# Designing a minibinder against a bacterial NIPSNAP protein

The target is a bacterial NIPSNAP domain-containing protein.

Target sequence: MFYEFRTYTCVPGKLPIVLKRFETATLALFEKHRIQRITPLFTVAVGEDNMQIKYVLQWESHEERDRAWSAFRADPGWQKALAESEKDGQVVVKISNELLAAAPFSLK

Starting binder: SRLSRRERLARAVERAARERTEDPLSIAYAIARAAGLRDERAIHEFVQQLMRRGGTERERFLRYLKARFGRQ

A model of the two together, with the target as the first chain:
């Protein structure tokens, strides 16, 4: 079991478009494809980078992760939502991730 | 085989990179599979070694791991 901390860096001014895509499509597709999000979607309220969305996923294995993301990317519902959100140009500059391990003493 | 173990691993890395350019963890997983790893603990250790460095450092670690796992 491990965690994936994801950070979306949005194109300036495009954060609302990316958030709308999460609300109308992405979160439901996470449920459909068993992509387990264990935090809220965070935006940076105060900080140097205010065009970011952050959240944490939990995975049981790398095989599970690869299968789930592959299915998500191949889903026609996702492909349609992505195309619609980017109809007037790119909205996400990059998505970065970090593989996290919980400190053993902090597990409940 | 007509290709060396190193050459087969290098080709698998290039293919995985083309298919997974936005997701370094998926690339690391594909390389682990191409190297013959199947046990989750072994894959997880491999992925951690590959991903401990970012950007240019990650590329150097990819080369290091190819050499380590691609040796005869």
């Amino acid at each position: 079991m491990f965690y994936e901390f994801r950070t979306y860096t949005c194109v300036p001014g495009k954060l609302p478009i990316v958030l709308k895509r999460f609300e109308t499509a992405t979160l439901a597709l996470f449920e459909k494809h068993r992509i387990q999000r264990i935090t809220p979607l965070f935006t940076v309220a105060v900080g140097e980078d205010n065009m970011q969305i952050k959240y944490v996923l939990q995975w049981e294995s790398h095989e599970e992760r690869d299968r789930a993301w592959s299915a998500f990317r191949a889903d026609p519902g996702w492909q349609k939502a992505l195309a619609e959100s980017e109809k007037d140009g790119q909205v996400v500059v990059k998505i970065s991730n970090e593989l996290l391990a919980a400190a053993p003493f902090s597990l409940k | 085989s007509r290709l060396s173990r190193r050459e087969r691993l290098a080709r698998a890395v290039e293919r995985a990179a083309r298919e997974r350019t936005e997701d370094p963890l998926s690339i690391a997983y594909a390389i682990a599979r191409a190297a013959g790893l199947r046990d989750e603990r072994a894959i997880h250790e491999f992925v951690q070694q590959l991903m401990r460095r970012g950007g240019t450092e990650r590329e150097r670690f990819l080369r290091y791991l190819k050499a380590r796992f691609g040796r005869q």

All structures and shifts in binding described here are computed predictions, not measurements.

## 1. Y29A

Y29, in the binder's helix 2, rests against target H62, E63 and D66. With Y29A, is binding tightened or loosened?

Prediction: Greatly loosened, by the look of it. The mutant has no reliable bound pose, so its contacts are unknown. Alanine probably leaves bare the patch of target helix that the broad tyrosine ring covers. The starting design is kept.

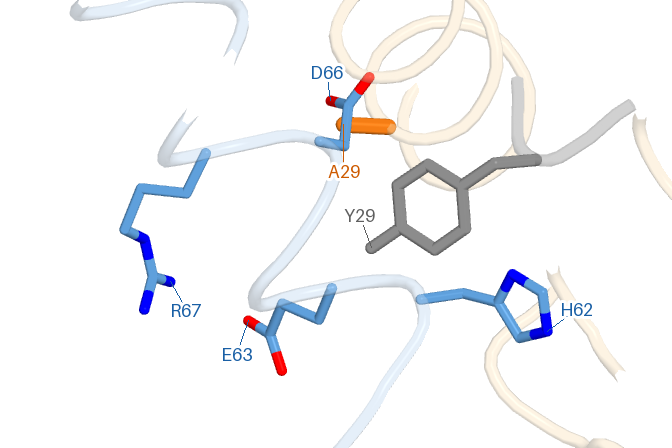
Y29A overlaid near target H62, E63 and D66, with the old side chain gray, the new one orange and target residues blue. These views use one predicted model apiece and draw its polar contacts as dashes; the text follows the consensus of the predictions, so the two can differ.

## 2. D23S+Y29E

Binder loop residue D23 forms a salt bridge with target R65 and a hydrogen bond with N97, though it lies near the like-charged E4. Binder Y29 covers target H62, E63 and D66. How does predicted affinity respond to D23S+Y29E?

Prediction: It falls steeply, and no dependable pose emerges. Serine cannot keep the salt bridge, while glutamate would bring negative charge beside target E63 and D66. Either change could be responsible, and neither is kept.

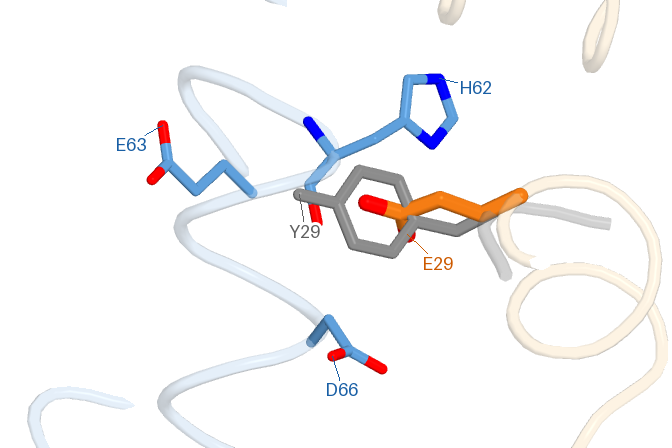
Y29E overlaid on the earlier pose, beside target H62, E63 and D66.

## 3. R20K+D23N

In the binder's loop, R20 pairs with target D66 near the like-charged R73, and D23 pairs with target R65. True or false: compared with the best design so far, R20K+D23N alters binding very little?

Prediction: False; modelled binding deteriorates badly, and the pose is uncertain. Both changes look conservative, but lysine has less reach than arginine and asparagine lacks aspartate's charge, so one or both salt bridges may suffer.

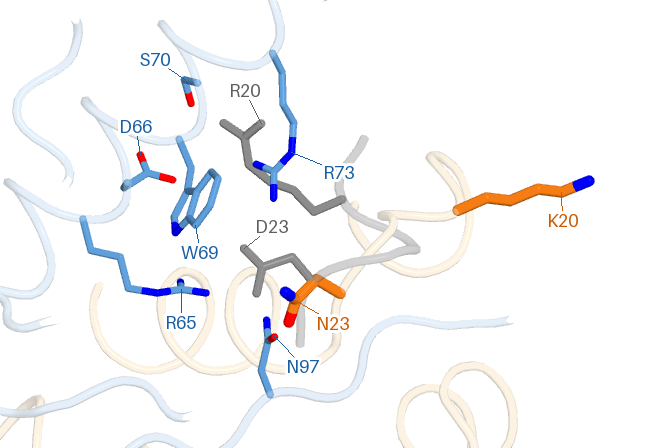
R20K+D23N with target R65, D66, R73 and N97.

## 4. S26D+I43V

S26, in binder helix 2, hydrogen-bonds to target R65, and I43, in binder helix 3, touches target H62. Would S26D+I43V hurt the binder's grip?

Prediction: Yes, it is expected to weaken binding severely. The mutant cannot be placed with confidence. Aspartate might seem a good partner for target R65, but the neighbouring D66 could repel it. The shorter valine may also lose touch with target H62.

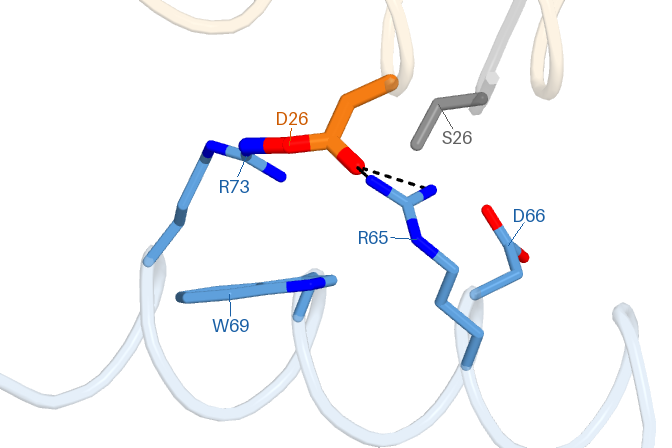
S26D with target R65, D66, W69 and R73.

## 5. R20I+D23V

Binder R20 and D23 make salt bridges with target D66 and R65, respectively. After R20I+D23V, does the binder hold the target more or less avidly?

Prediction: Far less avidly, it seems, with no trustworthy pose. Two hydrophobic side chains can make neither bridge, and probably sit poorly against this charged surface.

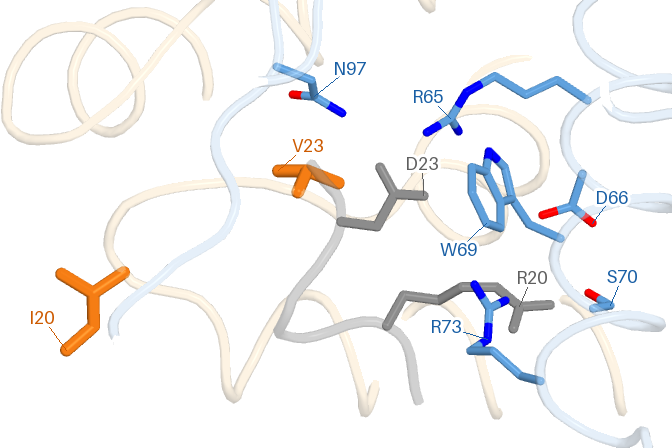
R20I+D23V overlaid on the earlier pose, near target R65, D66, R73 and N97.

## 6. I43W+V47S

I43 and V47, one turn apart in binder helix 3, both lean on target H62. Does I43W+V47S tighten or loosen binding?

Prediction: It appears to loosen binding a great deal, leaving the new contacts unresolved. Tryptophan may crowd the target histidine, while the small, polar serine offers its ring less surface to rest on.

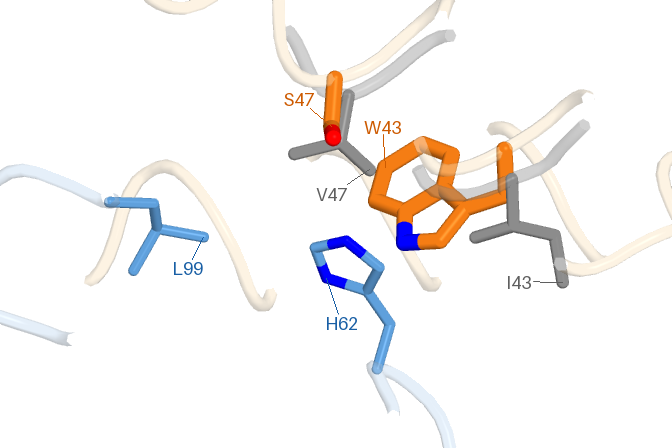
I43W+V47S with target H62 and L99.

## 7. L25W+V47Q

L25, in binder helix 2, nestles among target E4, R65, N97 and L99, while binder V47 meets target H62. What happens to predicted affinity with L25W+V47Q?

Prediction: It falls, though less drastically than for the preceding mutants. No clear pose is found. Tryptophan remains hydrophobic but may be too large for leucine's niche, and glutamine puts a flexible polar group where a compact valine sat.

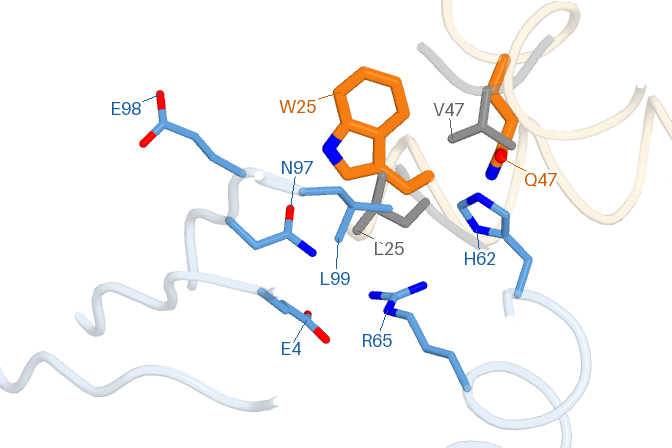
L25W+V47Q with target E4, H62, R65, N97 and L99.

## 8. L25D

Here binder L25, with its contacts to target E4, R65, N97 and L99, is changed alone. True or false: L25D makes little difference to binding?

Prediction: False; computed binding deteriorates sharply, and the pose is in doubt. Despite the nearby target R65, this site seems to prefer a nonpolar occupant. Aspartate is costly to shield from water and could be repelled by target E4.

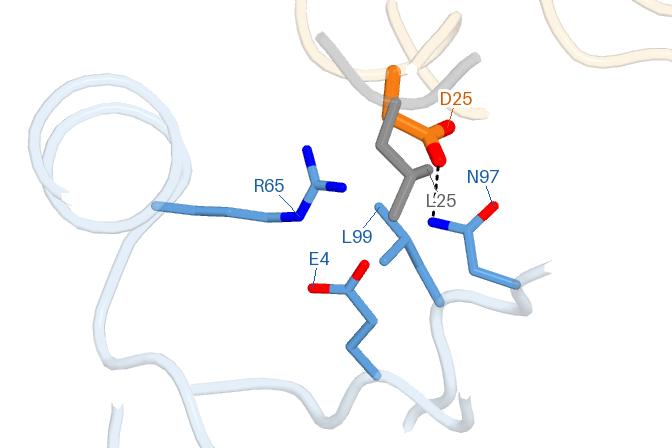
L25D with target E4, R65, N97 and L99.

## 9. H44F

H44, in binder helix 3, lies against target F2, H62 and L99 and hydrogen-bonds to H62. Would the H44F mutant have a poorer grip on the target?

Prediction: Yes, binding should be much weaker. There is no reliable pose to inspect. Phenylalanine retains a flat ring but cannot make the hydrogen bond, suggesting that histidine's polar nitrogens, or its smaller size, matter here.

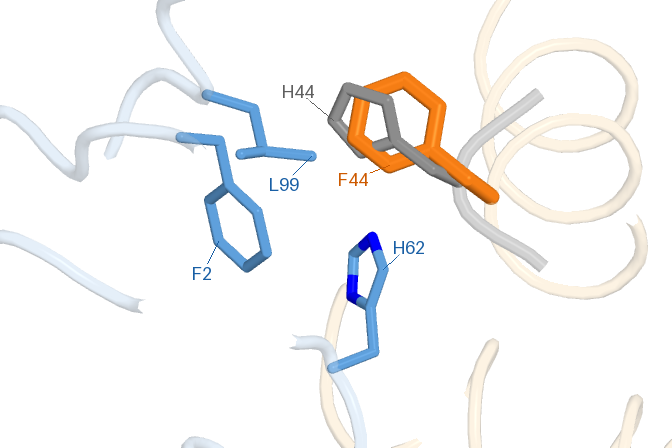
H44F with target F2, H62 and L99.

## 10. I31A

I31, in binder helix 2, makes no lasting contact with the target. After I31A, is the target bound more or less avidly?

Prediction: Less avidly, it seems, and the pose becomes uncertain. Interface contacts do not explain this. Isoleucine may help support the helix that presents binder L25, S26 and Y29.

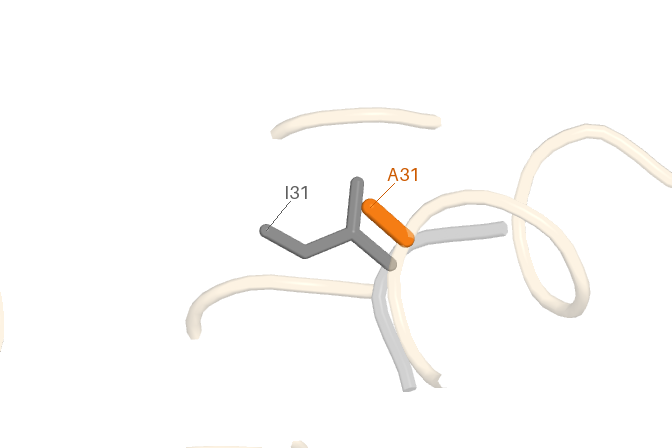
I31A, with no target residue close enough to draw.

## 11. L25K+E40R

Binder L25 sits against target E4, R65, N97 and L99. E40, in binder helix 3, touches target S61 and hydrogen-bonds to the backbone of H62. With L25K+E40R, is binding tightened or loosened?

Prediction: Loosened considerably, with no convincing pose. Lysine would bring positive charge close to target R65, and arginine is unlikely to replace glutamate as a hydrogen-bond acceptor. The starting binder remains the best design so far.

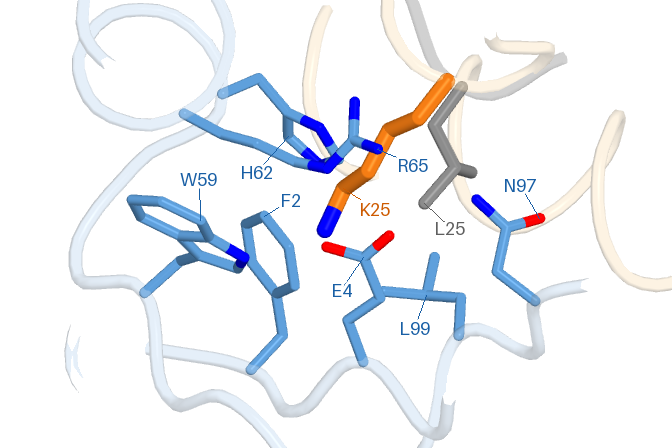
L25K overlaid on the earlier pose, near target E4, R65, N97 and L99.

## 12. E45R+E57D

Neither E45, in binder helix 3, nor E57, in the loop after it, touches the target consistently. How does E45R+E57D affect predicted affinity?

Prediction: It rises substantially, and this mutant becomes the best design so far. Binder D57 forms a salt bridge with target K94, while binder R45 makes no steady contact. The pose also shifts. Binder D23 gains a salt bridge with target R6 and settles against I95 and N97. In exchange, binder R20 loses its bridge to target D66, and binder L25 no longer packs against target N97.

The gain plausibly comes from better charge pairing along the target's strands. However, E45R could contribute indirectly, so neither change can take sole credit.

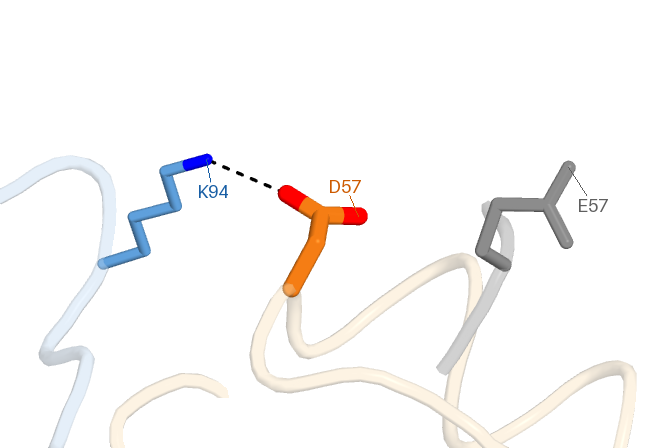
E57D beside target K94, with the earlier binder overlaid on the mutant's pose.

## 13. T21S+P24A

Binder loop residue T21 only grazes target V92 and I95, and P24, at the start of binder helix 2, brushes target I95, S96 and N97. True or false: adding T21S+P24A to the best design so far alters binding very little?

Prediction: False; modelled binding improves, and both changes are carried forward. Binder S21 lightly touches target R73, and binder A24 has no steady partner. Three contacts disappear: binder D23 against target I95, binder E40 against target H62, and the hydrogen bond from binder L25's backbone to target N97. These losses do not explain the improvement. Perhaps the loop and the start of the helix sit with less strain.

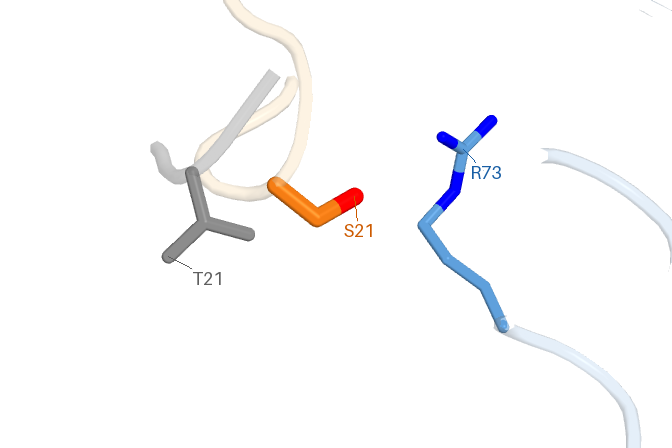
T21S beside target R73, with the earlier binder overlaid on the mutant's pose.

## 14. F61L

F61, in binder helix 4, has no persistent contact with the target. Would F61L hurt the binder's grip?

Prediction: No, it is expected to improve it, and the change is kept. Binder L61 makes no steady target contact either, but the backbones of binder A24 and L25 now hydrogen-bond to target N97, and binder M51 packs against that same residue. The smaller leucine may let the binder's helices settle differently, improving the fit from a distance.

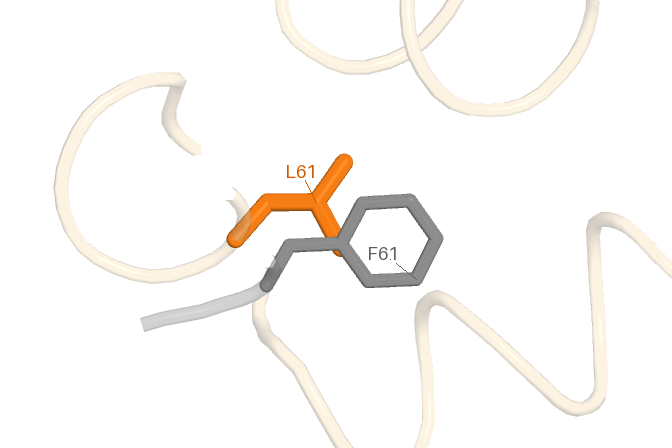
F61L, with no target residue near enough to show.

## 15. E40S+H44V

In the best design so far, binder E40 touches target S61 and hydrogen-bonds to the H62 backbone. Binder H44 contacts target F2 and H62, also hydrogen-bonding to the latter. After E40S+H44V, does the binder bind more or less avidly?

Prediction: Much less avidly, it seems, and the changes are dropped. The pose is unreliable, but serine is probably too short to reach the target backbone, and valine has neither histidine's ring nor its hydrogen-bonding ability.

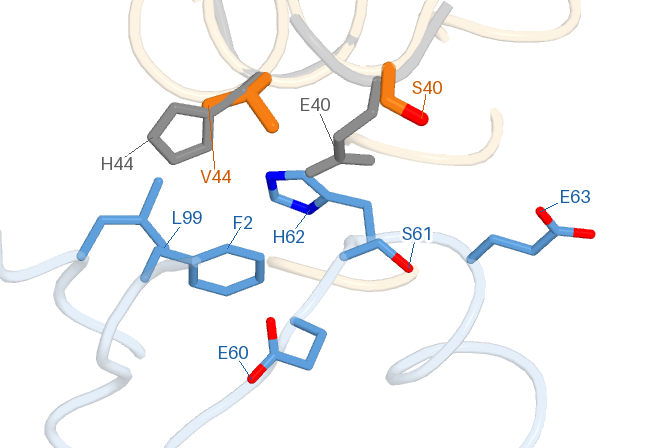
E40S+H44V overlaid on the earlier pose, near target F2, S61, H62 and L99.

## 16. S21Y+I43H

Binder S21 just reaches target R73, and binder I43 rests on target H62. Does S21Y+I43H tighten or loosen binding?

Prediction: It loosens binding greatly, by the look of it, and no firm pose is found. Tyrosine may be too bulky for the loop, or the more polar histidine may fit poorly in isoleucine's place. Neither change is kept.

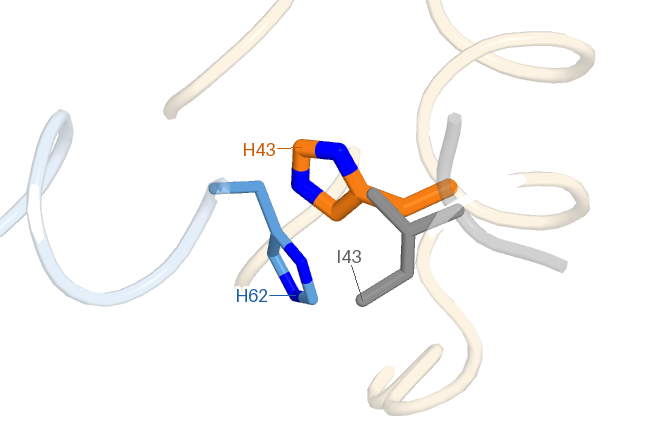
I43H with target H62.

## The final design

The best design overall carries T21S+P24A+E45R+E57D+F61L. It is predicted to bind far better than the starting binder, and its interface is modelled with confidence.

Final sequence: SRLSRRERLARAVERAARERSEDALSIAYAIARAAGLRDERAIHRFVQQLMRRGGTDRERLLRYLKARFGRQ

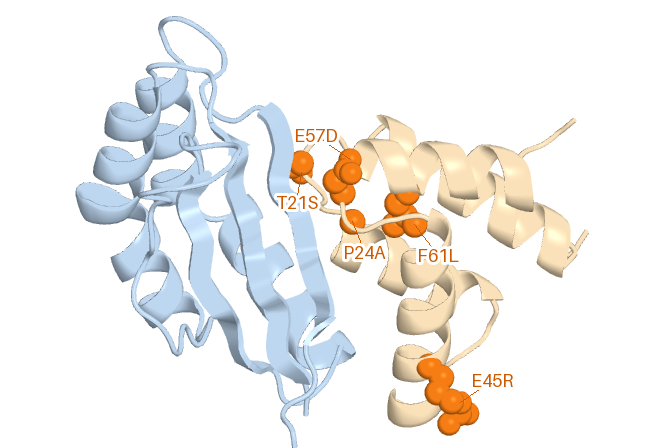
The final complex, with the target pale blue, the binder pale orange and side chains that differ from the start as orange spheres.

## What this target wants from a binder

On the target's helix, the predictions favor enclosing H62. The binder does this with a broad aromatic ring at Y29, branched hydrophobic side chains at I43 and V47, a hydrogen-bond acceptor at E40 and a hydrogen-bonding ring at H44. Next to this patch, they favor a medium-sized nonpolar residue at binder L25 and a small, neutral partner for target R65 at binder S26. The evidence is clearest for binder L25, Y29 and H44, each of which is changed alone.

Along the target's strands, the predictions favor short acidic side chains facing basic ones: binder D23 pairs with target R6 as well as the helical R65, and binder D57 lies against target K94, though in the final model this is packing rather than a salt bridge. Target N97 is a second hub, met by binder D23, A24, L25, M51 and T56, partly through backbone hydrogen bonds.

The predictions argue against putting charge at binder position 25, removing the ring at 29, losing the polar ring at 44 or trimming I31, and probably against neutralizing D23. Every predicted gain comes from positions that previously touched the target lightly or had no steady contact, so the favored approach is to preserve the central contacts and adjust the residues around and behind them.